The surface our antibody covers is a stretch of mostly hydrophobic strands, bordered by helices and loops that carry charged side chains. It belongs to subunit F of the A-type ATP synthase from Methanococcus maripaludis.

Here is the target: MRIGVVGDPDVVVGFRLAGLTDVYEVKSPEQAAKAIEELNNNSEIGLIITTERIGEQIRDSISGVKKIVVEVPDKNGPIVRENDPVKVLVRNAVGVDIK

And here is our starting Fv: VH: QVQLVQSGAEVKKPGSSVKVSCKASGGTFRNLVLSWVRQAPGQGLEWMGWIIVLVGMANYAQKFQGRVIITADESSNTAYMELNSLKSEDTAVYYCAKEPSKRDGETLYIDLNLPSIWGQGTMVTVSS VL: DIVLTQTPLSLPVSLGDQASISCRSSQSLLSEYGSTRLHWYLQKPGQSPKLLIYKVSNRFSGVPDRFSGSGSGTDFTLKISRVEAEDLGVYFCSQSVSISSVTFGAGTKLELK

Predicted complex (target, then binder):
């Protein structure tokens, strides 16, 4: 089972640098809904990560998704800051300590 | 309703490791996200990390990065937290807890970092 | 890290009193959509913590309506309209603003006078 990610540019950079390949950068609710539909139709994808914001914007559009949707908090601080307890390997892969 | 039952109390020496188990029942184990939180005697709560069982992906608090390993075994419906290089400061009650989930239509939503259903806790004492 | 400061640390009450517990964060907990990830837990003596209120004001399943939460930004309050014996214990606020940062307040002990 693989992980799909749908998020704004700032969210997806961290996941892409962590080695996830099924990552969709979206800038509108319409793009988000389309990305979620593509991931839902992919039998290799078992879990979709998106943000609280995107989930709220397209809730009615994705009610038929047959997968686990994990909603992460929208960014209220840099996702790559050192106080982010994401795995050490992910932090090292990003290679950025922005304060 | 999901229930979480943890392994029994342990006494450990400094420098050793402990592996606490958390057995889930009453739900579909692979659909769970499980967190680990500890509480030193007379102290507050300290988040350690979580695991998304379906994909085996764990996330750790920076303080514990490199010392903690969180895993899940679907064949036994059991999650594990292993803490290495134990110090006396690691004396605490260790809790596993389930992140809340909501089914809306065919979709299962999980809201992270909001543990709602907690196991009974496992006392780990680290002493010479 | 976001520091949560609870006041008071100890709150003596009589049964039937109103109780009010404050949680102040070192930085704003607002998200882009106003979903503020500030939560309240109760730990009764000898028990594990239980979720009471999530995202400022939402009561978790089975939580009586005498519990209410309010606040925004950096200042948050948990209120109990009529304290009952089963409400005694330690109350913790918690924040989960980012995927990898969860912190808790030091707790407020609600106890009988």
């Amino acid at each position: 089972m693989r992980i799909g990610v749908v998020g704004d540019p700032d969210v997806v950079v961290g996941f892409r640098l962590a080695g996830l390949t099924d990552v969709y950068e979206v800038k509108s609710p319409e793009q988000a809904a389309k990305a979620i539909e593509e991931l839902n139709n992919n039998s290799e994808i078992g879990l979709i990560i998106t943000t609280e914001r995107i989930g709220e914007q397209i809730r009615d559009s994705i009610s038929g998704v047959k997968k686990i949707v994990v909603e992460v908090p929208d960014k209220n601080g840099p996702i790559v800051r050192e106080n982010d307890p994401v795995k050490v390997l992910v932090r090292n892969a990003v290679g950025v300590d922005i304060k | 309703q999901v229930q979480l039952v943890q392994s029994g109390a342990e006494v450990k020496k400094p420098g050793s490791s402990v592996k606490v188990s958390c057995k889930a029942s009453g739900g579909t184990f692979r659909n769970l996200v499980l967190s680990w939180v500890r509480q030193a005697p007379g102290q507050g709560l300290e988040w350690m990390g979580w695991i998304i069982v379906l994909v085996g992906m764990a996330n750790y608090a920076q303080k514990f990065q490199g010392r903690v390993i969180i895993t899940a075994d679907e064949s036994s419906n059991t999650a594990y937290m292993e803490l290495n290089s134990l110090k006396s400061e690691d004396t605490a009650v260790y809790y596993c807890a389930k992140e809340p989930s909501k089914r809306d239509g065919e979709t299962l939503y999980i809201d992270l970092n909001l543990p709602s259903i907690w196991g009974q806790g496992t006392m780990v004492t680290v002493s010479s | 890290d976001i520091v949560l400061t609870q006041t008071p640390l100890s709150l003596p009450v009589s049964l039937g009193d109103q109780a009010s517990i404050s949680c102040r964060s070192s930085q704003s907990l607002l998200s882009e959509y106003g979903s503020t990830r500030l939560h309240w837990y109760l730990q009764k003596p000898g028990q594990s913590p239980k979720l009471l209120i999530y995202k400022v004001s939402n009561r978790f399943s089975g939580v009586p309506d005498r519990f209410s939460g309010s606040g925004s930004g950096t200042d948050f309050t948990l209120k109990i309209s009529r304290v009952e014996a089963e409400d005694l214990g330690v109350y913790f606020c918690s924040q989960s603003v980012s995927i990898s940062s969860v912190t808790f307040g030091a707790g407020t002990k609600l106890e009988l006078k």

Every structure and binding effect we discuss is computed, with nothing measured in a laboratory. Numbering runs sequentially along each chain, without an antibody scheme.

At the outset, heavy-chain CDR3 pairs its backbone with the target strand around V69 and E71, while heavy-chain CDR2 covers target I3 and L47. The light chain sits near target E52 and P73. Each trial modifies the best design so far, which we call the working design.

We begin with heavy-chain I to V at position 52 and L to N at position 112, which together are predicted to weaken binding greatly. Originally I52 rests on target L47 and L112 on target V70. The variant finds no reliable pose. Lost hydrophobic contact is a plausible cause, but we cannot apportion the blame.

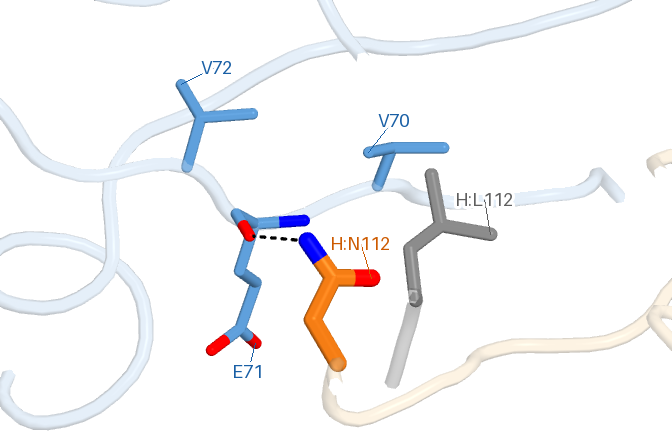
Heavy-chain L to N at position 112, with the old side chain gray, the new one orange, and target V70, E71 and V72 blue. These views use one predicted model apiece and draw its polar contacts as dashes; some don't hold up in repeat predictions, and the text doesn't count them.

With heavy-chain V to W at position 55, the modelled interaction is much weaker. The valine sits against target I3, and with tryptophan the antibody cannot be placed with confidence. Perhaps there is too little room for the ring.

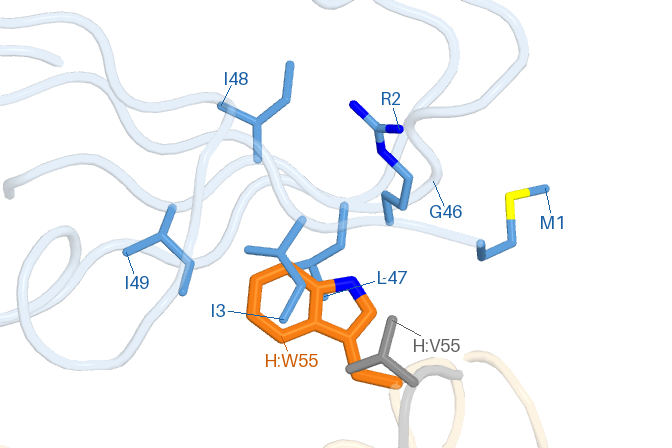
Heavy-chain V to W at position 55, laid onto the earlier pose near target I3 and L47.

The variant with heavy-chain Y to G at position 109 and light-chain Y to S at position 33 shows sharply reduced predicted binding. The first tyrosine lies against target R59, I62 and V69, the second against target R53. Removing both rings presumably strips away packing surface, and no convincing complex emerges.

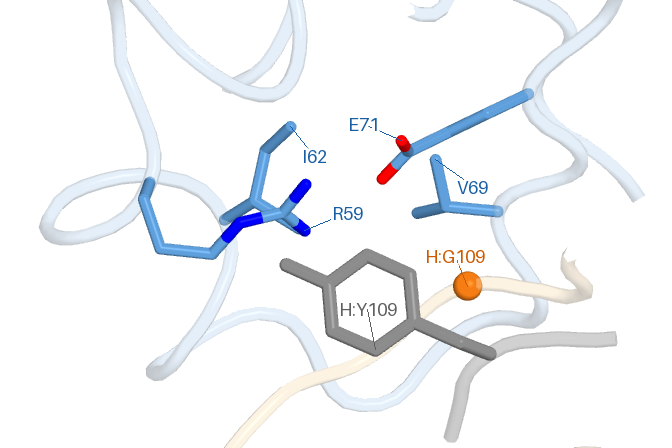
Heavy-chain Y to G at position 109, beside target R59, I62 and V69.

Light-chain R to I at position 37, with S to M at position 100, makes computed binding far weaker. R37 forms a salt bridge with target E52 and leans on target P73, while S100 has no steady partner. Isoleucine cannot keep that bridge, though with paired substitutions and no trustworthy pose, the cause stays open.

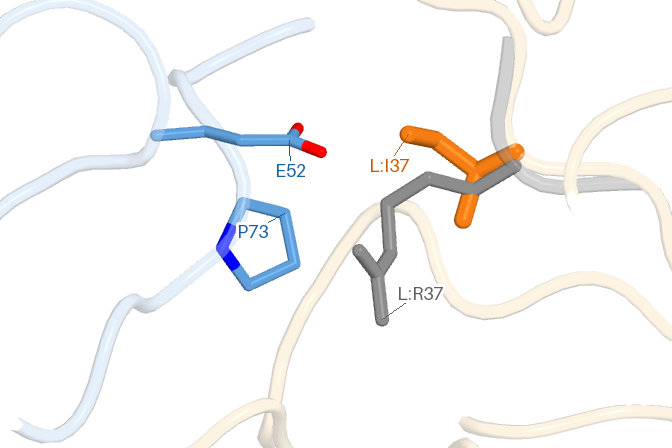
Light-chain R to I at position 37, laid onto the earlier pose near target E52 and P73.

Heavy-chain Y to W at position 109, with light-chain V to T at position 97, is predicted to strengthen binding. Tryptophan keeps the tyrosine's partners and also reaches target G55 and E71. Light-chain 97 goes from packing against target N76 to grazing that loop. Elsewhere, heavy-chain D104 meets target R59, but heavy-chain T107 loses hydrogen bonds, and heavy-chain D104 and D111 approach acidic target residues. The broader ring may outweigh those costs, although it is not tested alone. Both substitutions enter the working design.

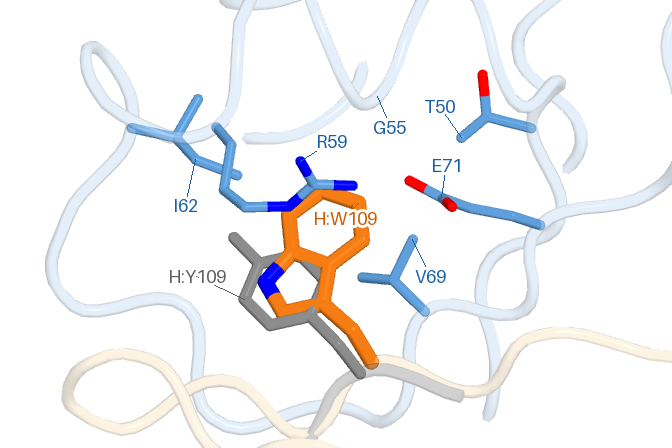
Heavy-chain Y to W at position 109, among target G55, R59, I62, V69 and E71.

With heavy-chain E to D at position 106 and light-chain R to N at position 37, the predicted interaction is greatly weakened. The original residues form salt bridges with target K66 and E52, respectively. Shortening one and neutralizing the other could disturb both, but we have no dependable structure to check.

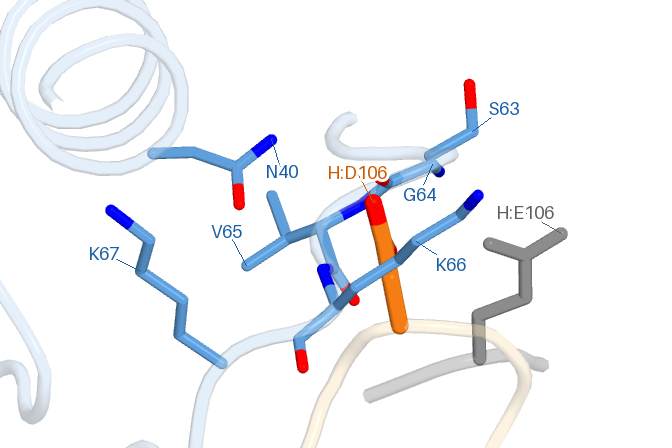
Heavy-chain E to D at position 106, laid onto the earlier pose near target K66.

The variant with only light-chain R to N at position 37 shows greatly reduced computed binding. No pose is convincing, which suggests that this working design relies on the arginine's contacts with target E52 and P73. It also means the previous trial cannot convict the aspartate.

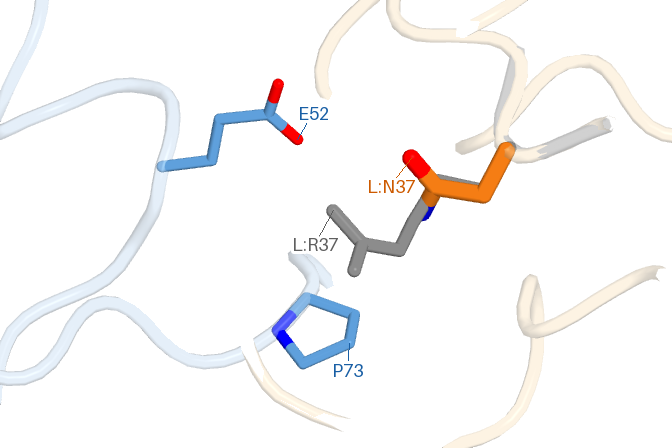
Light-chain R to N at position 37, laid onto the earlier pose beside target E52 and P73.

Heavy-chain L to R at position 112, with light-chain R to I at position 37, makes predicted binding much weaker. A charge replaces the leucine against target V70, and the charge facing target E52 disappears. Either could hurt, and the variant's placement is uncertain.

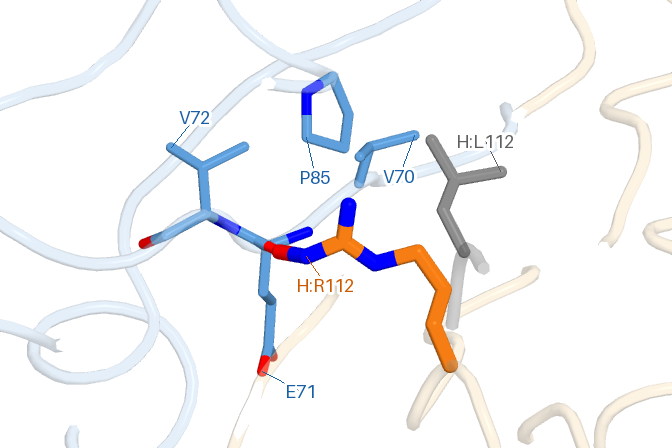
Heavy-chain L to R at position 112, near target V70, V72 and P85.

Heavy-chain K to W at position 102 strengthens modelled binding. The lysine has no steady target contact, and the tryptophan only brushes target R59 and E71. However, heavy-chain E106 and T107 gain hydrogen bonds to the backbone of target S63 and I62, respectively, so the ring may help seat the loop. We keep it.

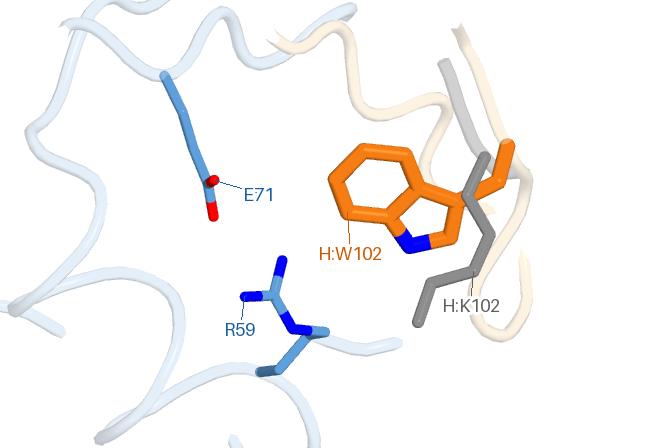
Heavy-chain K to W at position 102, near target R59 and E71.

With heavy-chain W to R at position 109, the computed interaction is weakened. Arginine gains a salt bridge with target E71 and a hydrogen bond to the backbone of target G55. Yet it retains only target I62 among the ring's packing partners, and brings positive charge close to target R59. Broad packing seems worth more here, so tryptophan stays.

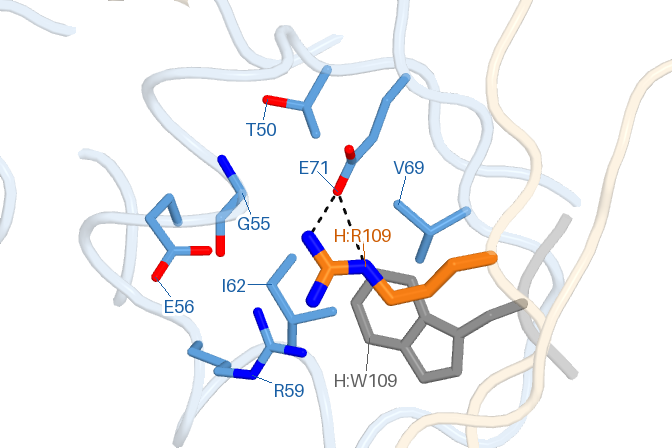
Heavy-chain W to R at position 109, among target G55, R59, I62 and E71.

The variant with heavy-chain E to H at position 99 and light-chain E to R at position 32 shows improved predicted binding. Position 99 has no steady target contact either way, and position 32 trades a glancing touch on target I79 for others on G77 and P78. Heavy-chain L112 gains target V72, while heavy-chain I110 loses target V70. These contacts do not clearly explain the gain. Both substitutions carry forward.

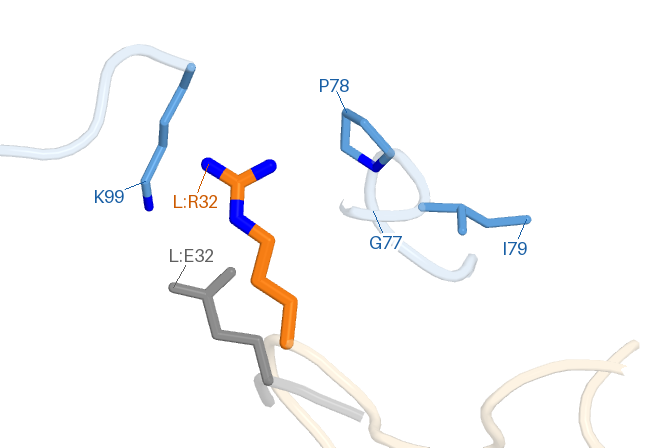
Light-chain E to R at position 32, near target G77, P78 and I79.

Heavy-chain I to R at position 110 is predicted to weaken binding severely. The isoleucine lies on target I68 while its backbone pairs with target V69 and E71. Arginine yields no reliable complex, probably because a long, charged side chain suits this hydrophobic spot poorly.

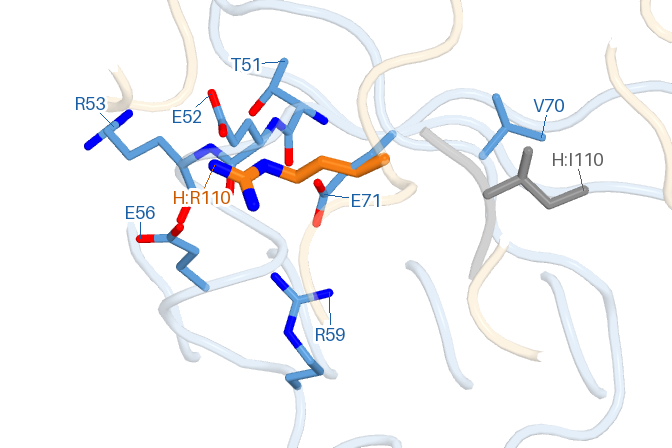
Heavy-chain I to R at position 110, laid onto the earlier pose near target V70 and E71.

With heavy-chain I to W at position 110 and light-chain S to N at position 31, the modelled interaction is far weaker. The pose is unresolved. Since S31 has no steady target contact, suspicion falls on tryptophan crowding the strand around target I68, though this trial does not isolate it.

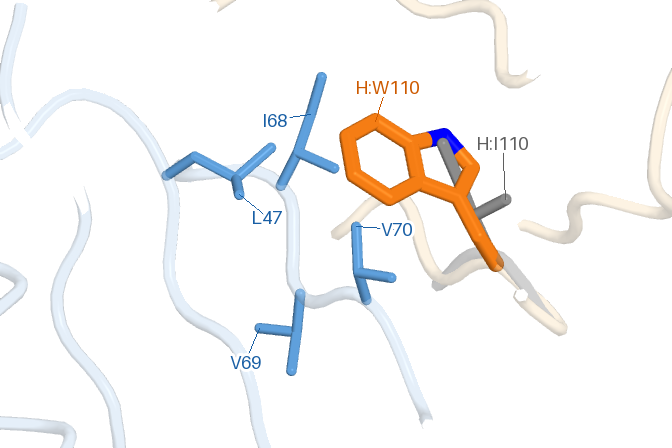
Heavy-chain I to W at position 110, laid onto the earlier pose near target L47, I68 and V70.

Light-chain R to N at position 37, now on the updated working design, shows essentially unchanged predicted binding. A hydrogen bond replaces the salt bridge to target E52, and the pose shifts. Light-chain S35 loses its hydrogen bond to E52, heavy-chain N113 gains one, and light-chain R32 forms a salt bridge with target D10. Such compensation may explain why a previously costly substitution is now tolerated. With no gain, we retain R37.

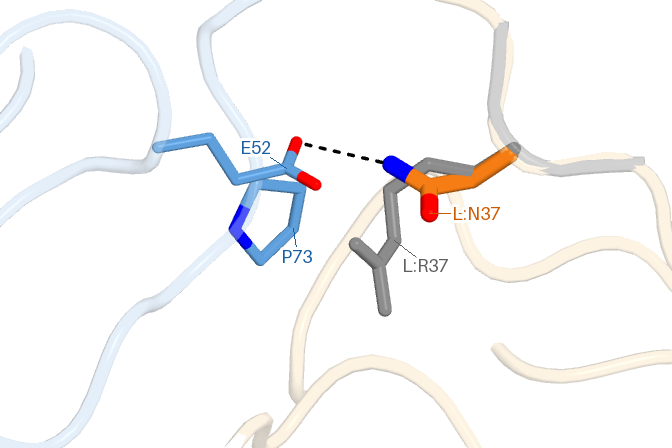
Light-chain R to N at position 37 beside target E52 and P73, with the old binder laid onto the new pose.

Light-chain R to M at position 32, with S to E at position 35, makes computed binding far weaker. S35 hydrogen-bonds to target E52, whereas the glutamate, in a different pose, merely grazes target R91 and N92. Position 32 loses its faint contacts. Repulsion from E52 is a reasonable but unproven explanation.

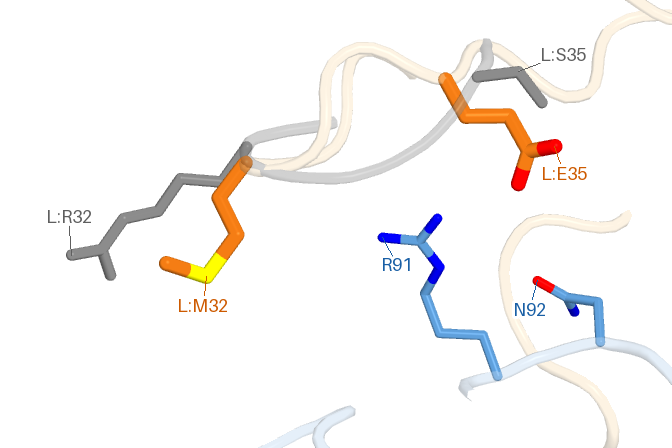
Light-chain R to M at position 32 and S to E at position 35, with target R91 and N92 and the old binder laid onto the new pose.

Heavy-chain P to K at position 100 is predicted to strengthen binding. Neither residue steadily touches the target, so contacts offer no explanation, although removing proline could free the loop's backbone. We keep the lysine.

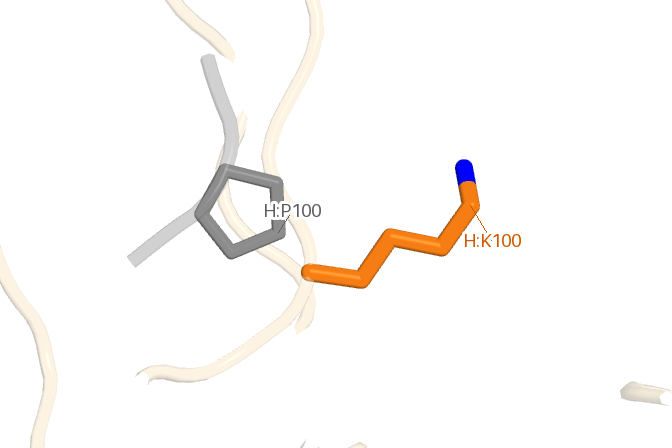
Heavy-chain P to K at position 100, with no target residue close enough to draw.

That gives us the best design, predicted to bind far better than the start. It carries heavy-chain H99, K100, W102 and W109, with light-chain R32 and T97.

Here is its sequence: VH: QVQLVQSGAEVKKPGSSVKVSCKASGGTFRNLVLSWVRQAPGQGLEWMGWIIVLVGMANYAQKFQGRVIITADESSNTAYMELNSLKSEDTAVYYCAKHKSWRDGETLWIDLNLPSIWGQGTMVTVSS VL: DIVLTQTPLSLPVSLGDQASISCRSSQSLLSRYGSTRLHWYLQKPGQSPKLLIYKVSNRFSGVPDRFSGSGSGTDFTLKISRVEAEDLGVYFCSQSTSISSVTFGAGTKLELK

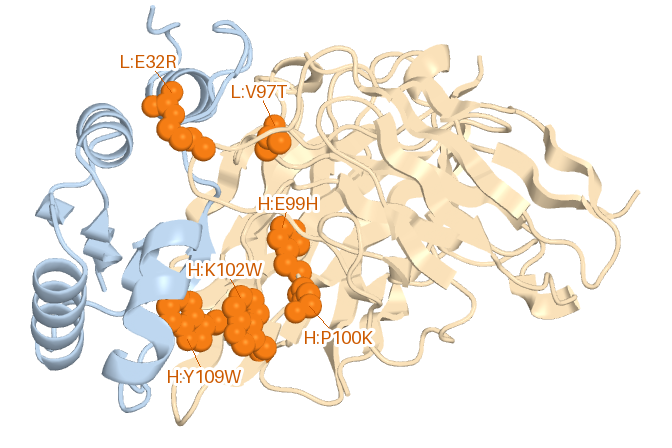
The final complex, with the target pale blue, the binder pale orange, and substituted side chains as orange spheres.

So what does this target want? The predictions favor a heavy-chain CDR3 that pairs with the target strand and lays aliphatic L108, I110 and L112 over target I68, V70 and V72. They favor a broad aromatic at heavy-chain 109, and modest hydrophobic side chains at heavy-chain 52 and 55 against target L47 and I3.

Around that core, the favored design has heavy-chain E106 facing target K66, and light-chain S35, R37 and K55 offering hydrogen bonds or positive charge to target E52. The predictions argue against bulk at heavy-chain 55 and arginine at heavy-chain 109 or 110. Less certainly, they disfavor bulk at heavy-chain 110, polar residues at heavy-chain 112, and an acid facing target E52.